A single tryptophan lies among the many charged and polar side chains of this site on a pyridoxamine 5'-phosphate oxidase N-terminal domain-containing protein from Gammaproteobacteria. The binder is a nanobody, numbered sequentially along its chain. Every structure and verdict here comes from computation, and none from an experiment.

Target: MTTTQLLASIRSKMQEGINSRHSDYHIMNVSYILNDEVKTSCTVLRRMTENAIWFNTDYRSQKVAAIKENNKACIHFYSKKDKIQISIQCRLTIHHDNEVSKAGWDQSSLLAKQCYRQIGAPCEPFDIEKMQQKLPLDEAYHNFSTVEATMEKSDVLFLKFAGHERYIIDMKTQNVQKILP

Starting nanobody: QVQLVESGGGLVQAGDSLRLSCAASGRTSSIRYMAWFRQAPGKEREFVAAITWSGDFTYYADSVRGRFTISKDNAKNTVNLRMNSLKSEDTAIYYCAALVRLPNELTNWSKYYDYWGQGTQVTVSS

Predicted complex (target, then binder):
């Protein structure tokens, strides 16, 4: 597989993840640093630009607090169907109450907006009154953020019966190096 | 280093159209976003429109949405702002800017743009 074919294949799979909730690339694992600990959560791949992949998150979350302090992250995909593992070293940038976040909010479905209507922040102590009340959508927008994950380096592992293949991609230069699996 | 040169400003009448251009040179491969800002006398500089360096996505301030169009000519590394249905309140110095280095949180567009042009005057008379 040529460098151009590898890069195009990876971008095509991510685009499939954006277009379909049934794709193995729709849900990605995000590992980030919070208080010197590594945390991992699942999030939805929402968008891809030339240099970045994107997800949305609640601005009140611990993930946002973590990114403000240390924006290094690893984004991980696994496809059982394709037998591919992709791990991407990223730098995260939060967009909140700006034109980028407004566009992301406006493009979100009504269903996807519902979690931002929750009165209390994620992980706050349970409170039945907060669970029974919902913010109007125009107020809920202020709890919305969209995260630009700038890709720096990708580690791609193809899990093949006839022999595994592994590649490191420098995302800035697009240099590809085949490495031991 | 990125250099930005604006052109296309001038005096027009309300309801007219005008096209601004911003030519980028230098280390343009490092650019993440290009944007137009404007500053009227006695007012703070305000965001007008932005475009990703690839040209795929555009963003607009509410005051210009539907009237202004930002676009990119990839062959010339030039970002254009087509301004239709101009109003007297659009009178300002228009600045082109390039964002190269993304912060952990992007809250104020103008704080994070690394490179700025000299500006071009747009005056809309009635």
């Amino acid at each position: 597989m040529t460098t151009t074919q590898l890069l195009a294949s990876i971008r095509s799979k991510m685009q499939e993840g954006i277009n379909s909730r049934h794709s193995d690339y729709h849900i990605m694992n995000v590992s980030y640093i919070l208080n010197d600990e590594v945390k991992t959560s699942c999030t939805v791949l929402r968008r891809m630009t030339e240099n970045a992949i994107w997800f949305n998150t609640d601005y009140r979350s611990q993930k946002v607090a973590a990114i403000k302090e240390n924006n290094k992250a690893c984004i991980h995909f696994y496809s059982k169907k394709d037998k591919i593992q992709i791990s991407i070293q990223c730098r995260l940038t939060i967009h909140h109450d700006n034109e980028v976040s407004k566009a992301g909010w406006d493009q979100s479905s009504l269903l996807a907006k519902q979690c931002y209507r929750q009165i209390g922040a994620p992980c706050e102590p349970f409170d039945i009154e907060k669970m029974q009340q919902k913010l109007p959508l125009d107020e809920a927008y202020h709890n919305f953020s969209t995260v630009e994950a700038t890709m720096e380096k990708s580690d791609v592992l193809f899990l093949k019966f006839a022999g595994h293949e592994r590649y490191i991609i420098d995302m800035k230069t697009q240099n590809v190096q085949k490495i031991l699996p | 280093q990125v250099q930005l040169v604006e052109s296309g400003g001038g005096l027009v009448q309300a309801g007219d159209s005008l096209r601004l251009s911003c030519a980028a040179s230098g280390r343009t491969s490092s650019i993440r976003y290009m944007a137009w800002f404007r500053q009227a006398p006695g007012k703070e500089r305000e965001f007008v429109a932005a475009i990703t360096w690839s040209g795929d996505f555009t963003y607009y301030a509410d005051s210009v949405r539907g009237r202004f169009t930002i676009s990119k000519d990839n062959a010339k590394n030039t970002v254009n702002l087509r301004m239709n249905s101009l109003k007297s309140e659009d009178t300002a110095i228009y600045y082109c800017a390039a964002l190269v280095r993304l912060p952990n949180e992007l809250t104020n567009w103008s704080k994070y743009y690394d490179y700025w042009g000299q500006g071009t005057q747009v005056t809309v008379s009635s």

Each trial mutates the template, meaning the best design so far. Mutated residues are always the binder's.

In CDR3, Leu102 packs against the target's Thr93 and Glu148, and Pro103 makes a backbone hydrogen bond to Thr93. How would Leu102→Asn with Pro103→Lys change engagement with the target?

Prediction: It weakens greatly, and no reliable binding pose emerges. Losing either leucine's packing or proline's rigidity could be responsible.

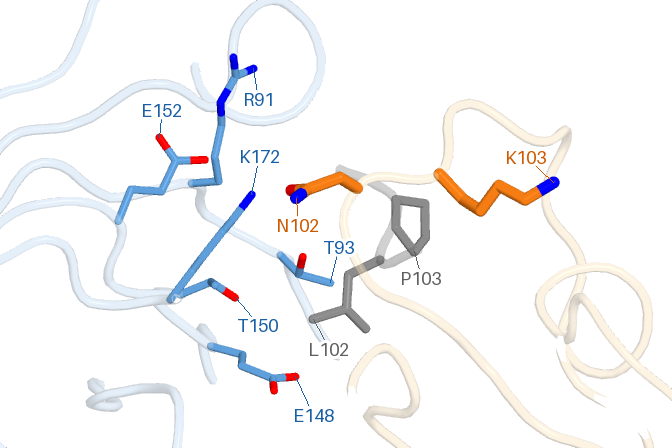
Leu102→Asn and Pro103→Lys overlaid on the template's pose near Thr93 and Glu148, with old side chains gray, new ones orange and target residues blue. Here and below, any dashes link polar atoms that lie close in one sampled model; the text counts only contacts that most of the models share.

Asn104 in CDR3 hydrogen-bonds to the target's Asn71 and the backbones of Ile67, Lys68 and Ile94. Does Asn104→His damage binding?

Prediction: It does; binding suffers. Histidine keeps the bonds to the target backbone but loses the one to Asn71, which suggests that the small amide fits this polar spot better.

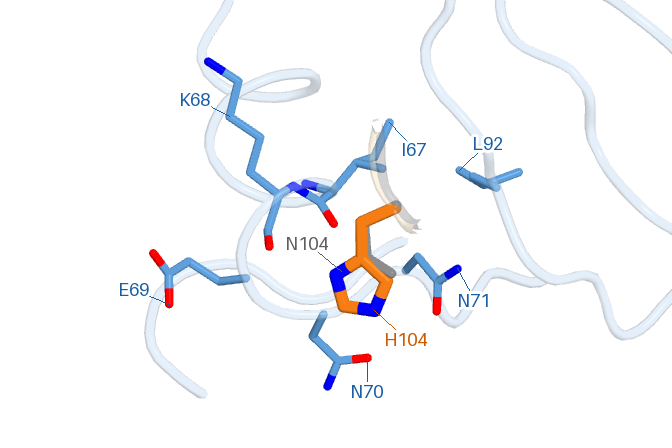
Asn104→His beside the target's Ile67, Lys68 and Asn71.

In CDR2, Ser54 rests on the target's Glu50, while the binder's Tyr59 hydrogen-bonds to Arg47 and packs against Glu99, Val100 and Ala103. Is the variant with Ser54→Gly and Tyr59→Phe an improvement?

Prediction: Yes, an improvement, and it becomes the template. Phe59 keeps the helix packing without the hydrogen bond, and Gly54 only grazes Glu50. The binder's Asp56 now meets Thr49 and the Glu50 backbone, and its Phe57 reaches Trp54, although Leu102 loses its packing. CDR2 may settle more snugly, but neither mutation can be credited alone.

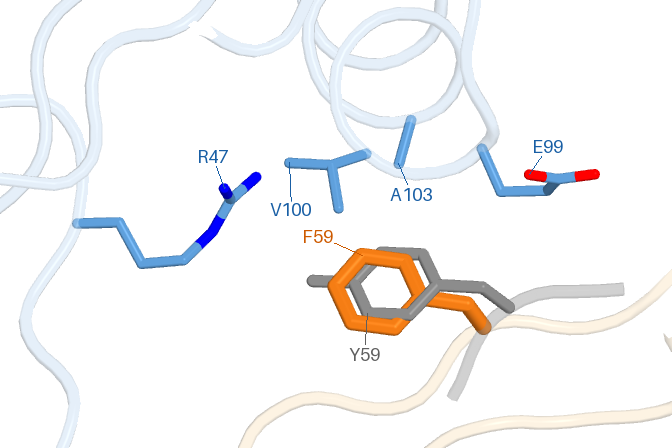
Tyr59→Phe among the target's Arg47, Glu99, Val100 and Ala103.

Phe57 lies against the target's Arg47, Thr49 and Trp54, while Thr107 in CDR3 skims the loop from His96 to Asn98. What would Phe57→Met with Thr107→Ile do to engagement?

Prediction: It weakens sharply, with no dependable pose. Methionine may be a poor substitute for a flat ring, though isoleucine beside a polar loop could also contribute.

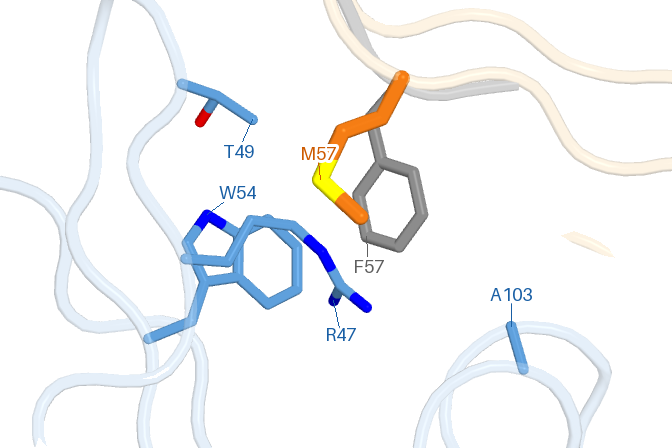
Phe57→Met overlaid on the template's pose near the target's Arg47, Thr49 and Trp54.

Consider that ring on Arg47, Thr49 and Trp54 by itself. Does Phe57→Val harm binding?

Prediction: It does; binding declines. Valine still touches Arg47 and Thr49 but appears too short to reach Trp54.

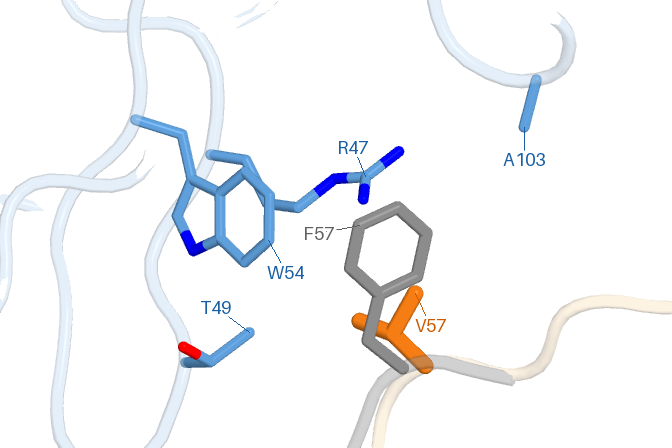
Phe57→Val facing the target's Arg47, Thr49 and Trp54.

Starting from the same phenylalanine and its contacts, is Phe57→Tyr an improvement over the template?

Prediction: Yes, it improves binding and is carried forward. Tyrosine preserves the ring's packing and adds a hydrogen bond to the target's Gln107, the likely source of the gain.

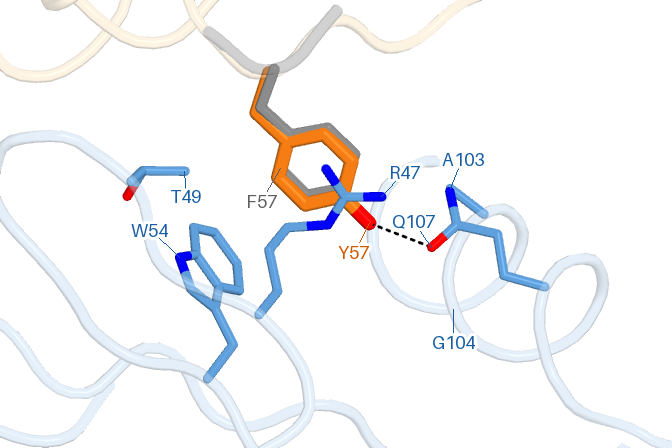
Phe57→Tyr with the target's Arg47, Thr49, Trp54 and Gln107.

Tyr33 in CDR1 packs against the target's Glu148 and hydrogen-bonds to it. How would Tyr33→Leu change engagement?

Prediction: It weakens severely, leaving no credible pose. Leucine has no way to hydrogen-bond to the carboxylate through its side chain, which may explain the loss.

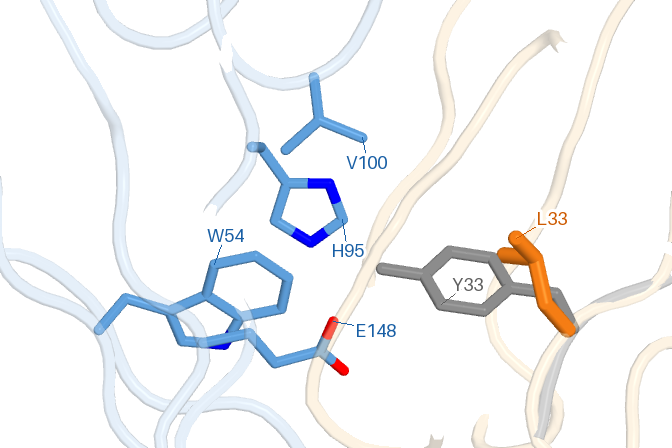
Tyr33→Leu overlaid on the template's pose near the target's Glu148.

Leu106 in CDR3 leans on the target's His95, while its backbone hydrogen-bonds to Ile94 and Asn98. Does Leu106→Ala damage binding?

Prediction: It doesn't; binding is about the same, and the template keeps leucine. The backbone bonds survive, and the binder's Trp109 takes up contact with His95. This position seems to work mainly through its backbone.

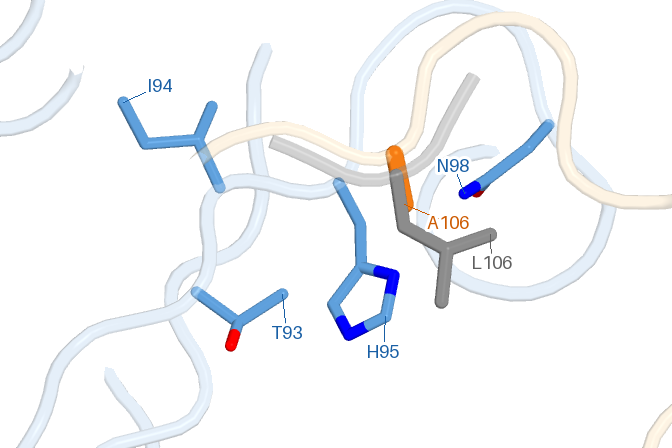
Leu106→Ala beside the target's Ile94, His95 and Asn98.

Tyr57 spans the target's Arg47, Thr49, Trp54 and Gln107. Glu105 in CDR3 forms a salt bridge with Lys68, hydrogen-bonds to the target's own Tyr59 and packs on Ile94. Does Tyr57→Gln with Glu105→Tyr improve on the template?

Prediction: No, it's a large step backward, without a trustworthy pose. Ring packing at 57 and charge pairing at 105 are removed together, so either could be the cause.

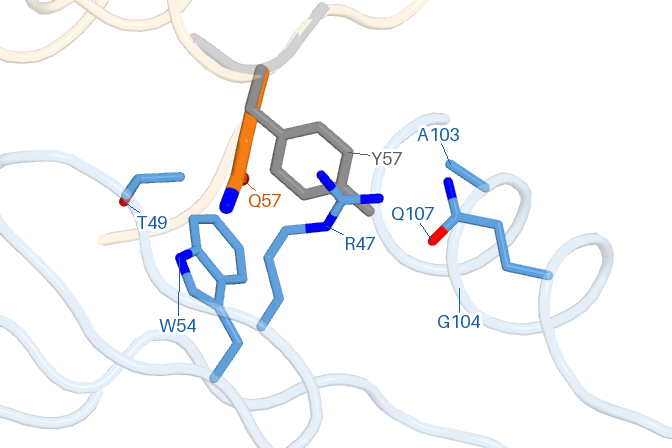
Tyr57→Gln overlaid on the template's pose near the target's Arg47, Trp54 and Gln107.

Gly54 hardly meets the target's Glu50, while Asp56 packs on Thr49 and hydrogen-bonds to the Glu50 backbone. How would Gly54→Asn with Asp56→Trp affect engagement?

Prediction: It weakens greatly. Asn54 packs on Glu50, but the new tryptophan loses aspartate's contacts and merely brushes Met48. Tyr57 also parts from the target's Trp54. Even though the binder's Arg32 gains a salt bridge to Glu148, the added bulk seems to unseat CDR2.

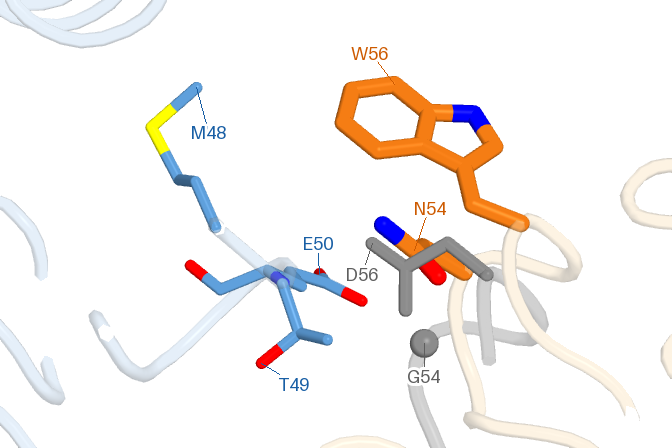
Gly54→Asn and Asp56→Trp near the target's Met48, Thr49 and Glu50.

Arg32 in CDR1 hydrogen-bonds to the target's Thr150, and Tyr57 to Gln107. Does Arg32→Lys with Tyr57→Phe hurt binding?

Prediction: It does, badly. Lysine scarcely reaches Thr150, and phenylalanine keeps the ring packing and adds Ala103 but loses Gln107. Both substitutions look conservative, yet each gives up a hydrogen bond, and both may contribute.

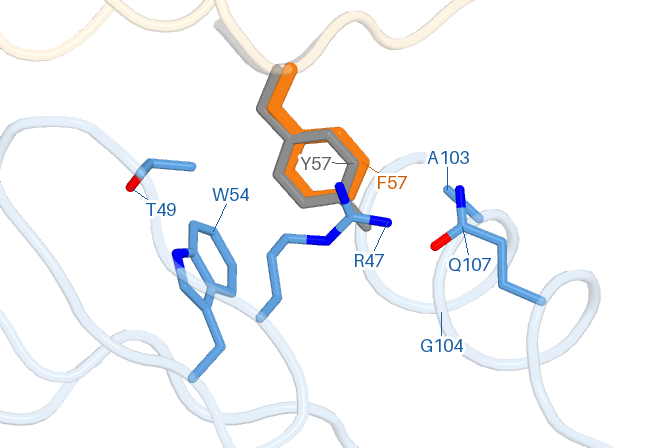
Tyr57→Phe with the target's Arg47, Trp54, Ala103 and Gln107.

Arg32 holds the target's Thr150, and Asn104 bonds to Asn71 and the nearby backbone. Is the variant with Arg32→Tyr and Asn104→Val an improvement?

Prediction: No, it falls far behind and finds no convincing pose. Valine cannot reproduce the amide's hydrogen bonds, though the change at 32 may matter as well.

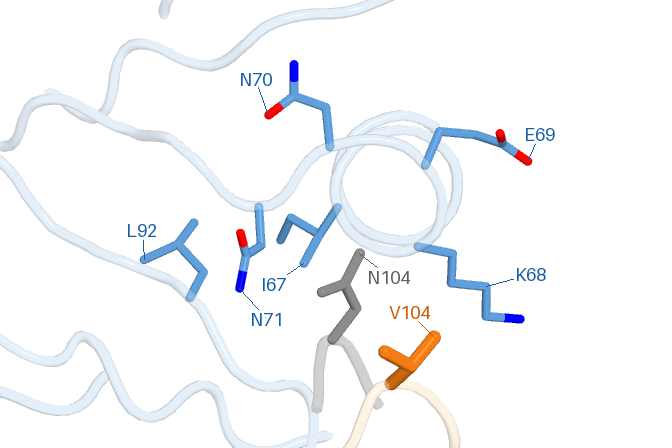
Asn104→Val overlaid on the template's pose near the target's Ile67, Lys68 and Asn71.

Return to Tyr33, with its packing and hydrogen bond to the target's Glu148. How would Tyr33→Asn change engagement?

Prediction: It weakens drastically, and the pose is uncertain. Polarity alone seems insufficient, perhaps because asparagine is too short to reach the carboxylate.

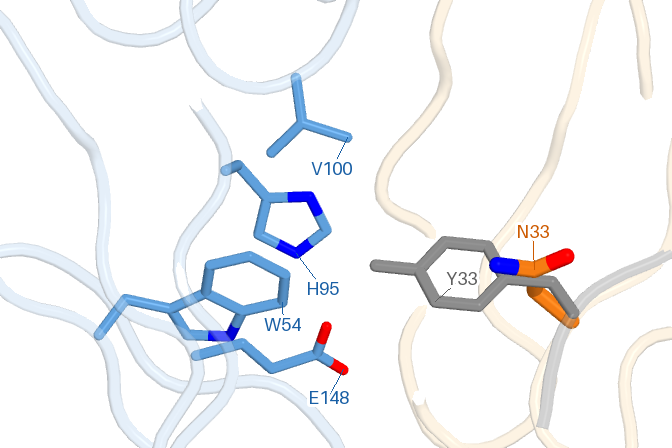
Tyr33→Asn overlaid on the template's pose near the target's Glu148.

Tyr57 lies against the target's Arg47, and Asn104 against Lys68. Does Tyr57→Arg with Asn104→Arg damage binding?

Prediction: It does, heavily, and no reliable pose remains. Each arginine would bring positive charge next to a positive target residue, a plausible penalty at either position.

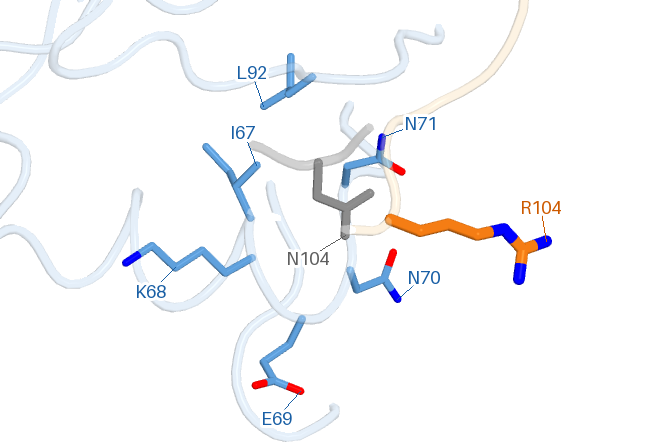
Asn104→Arg overlaid on the template's pose near the target's Lys68 and Asn71.

Pro103 bonds through its backbone to the target's Thr93, and Asn104 nestles against Lys68 and Asn71. Does Pro103→Leu with Asn104→Phe improve on the template?

Prediction: No, it's a major setback, with no dependable pose. The pair may loosen the loop while crowding a polar spot with a nonpolar ring.

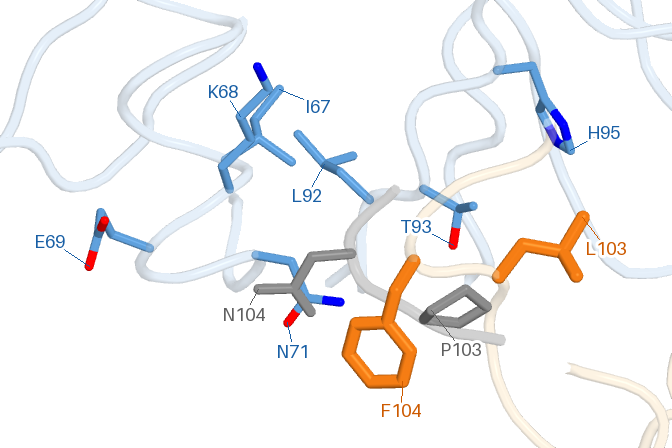
Pro103→Leu and Asn104→Phe overlaid on the template's pose near the target's Lys68, Asn71 and Thr93.

Take Arg32 and its hydrogen bond to the target's Thr150 on their own. What would Arg32→Pro do to engagement?

Prediction: It weakens greatly, and the binder cannot be placed with confidence. Proline removes the long hydrogen-bond donor and may also distort CDR1.

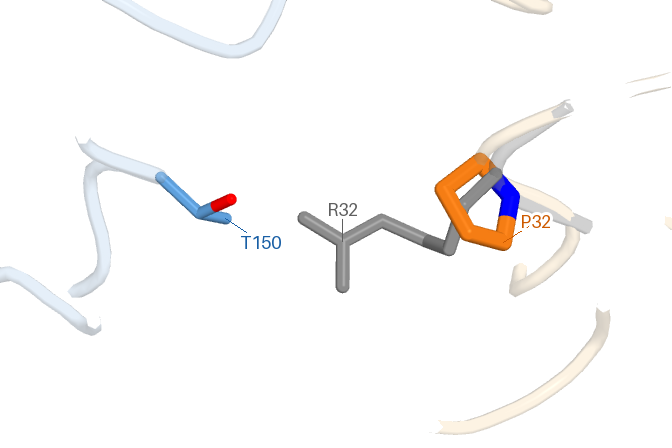
Arg32→Pro overlaid on the template's pose near the target's Thr150.

Tyr33 offers the target's Glu148 both a ring and a hydroxyl. Does Tyr33→Phe damage binding?

Prediction: It does; binding suffers greatly. The ring still packs on Glu148, but the hydrogen bond is gone, and new contacts from Tyr57 to Arg47 and Ala103 and from Leu106 to Thr93 do not compensate. Together with the leucine and asparagine results, this points to a need for a hydroxyl held at tyrosine's reach.

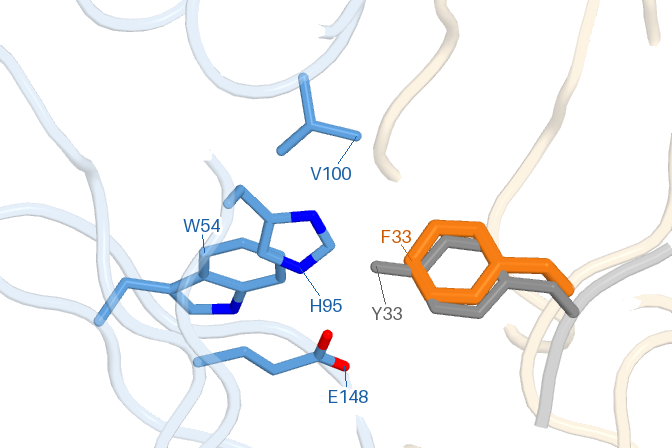
Tyr33→Phe facing the target's Glu148.

The best design overall carries Ser54→Gly, Phe57→Tyr and Tyr59→Phe, all in CDR2. It is predicted to bind far better than the starting nanobody, with a confidently modelled interface.

Final nanobody: QVQLVESGGGLVQAGDSLRLSCAASGRTSSIRYMAWFRQAPGKEREFVAAITWGGDYTFYADSVRGRFTISKDNAKNTVNLRMNSLKSEDTAIYYCAALVRLPNELTNWSKYYDYWGQGTQVTVSS

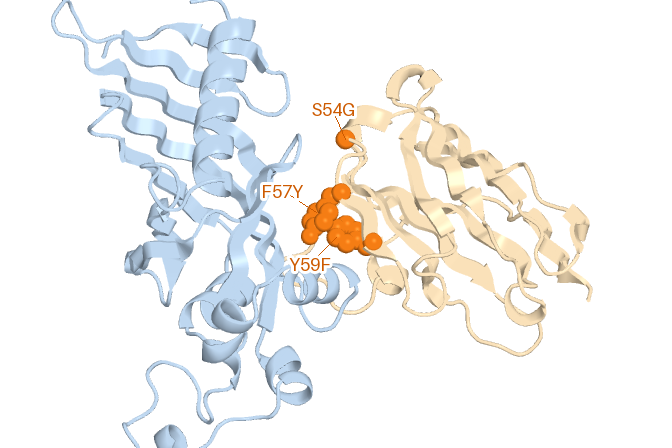
The final complex, with the target pale blue, the binder pale orange and side chains that differ from the start as orange spheres.

For this target, the predictions favor tyrosine at binder position 33 to hydrogen-bond with Glu148, tyrosine at 57 to cover Arg47, Thr49 and Trp54 while reaching Gln107, and asparagine at 104 to pair with Asn71 and the surrounding backbone. They also support keeping Arg32 by Thr150. Gly54 and Phe59 are favored as a pair, with Asp56 against Thr49 and Glu50. Leu102, Pro103 and Glu105, the partner of the target's Lys68, are worth retaining, though they were changed only alongside other mutations. Position 106 tolerates alanine, with its backbone bonds intact.

The changes to avoid, according to the predictions, are removing either tyrosine's hydroxyl or ring, replacing the amide at 104, putting proline at 32, and adding bulk at 54 and 56 together.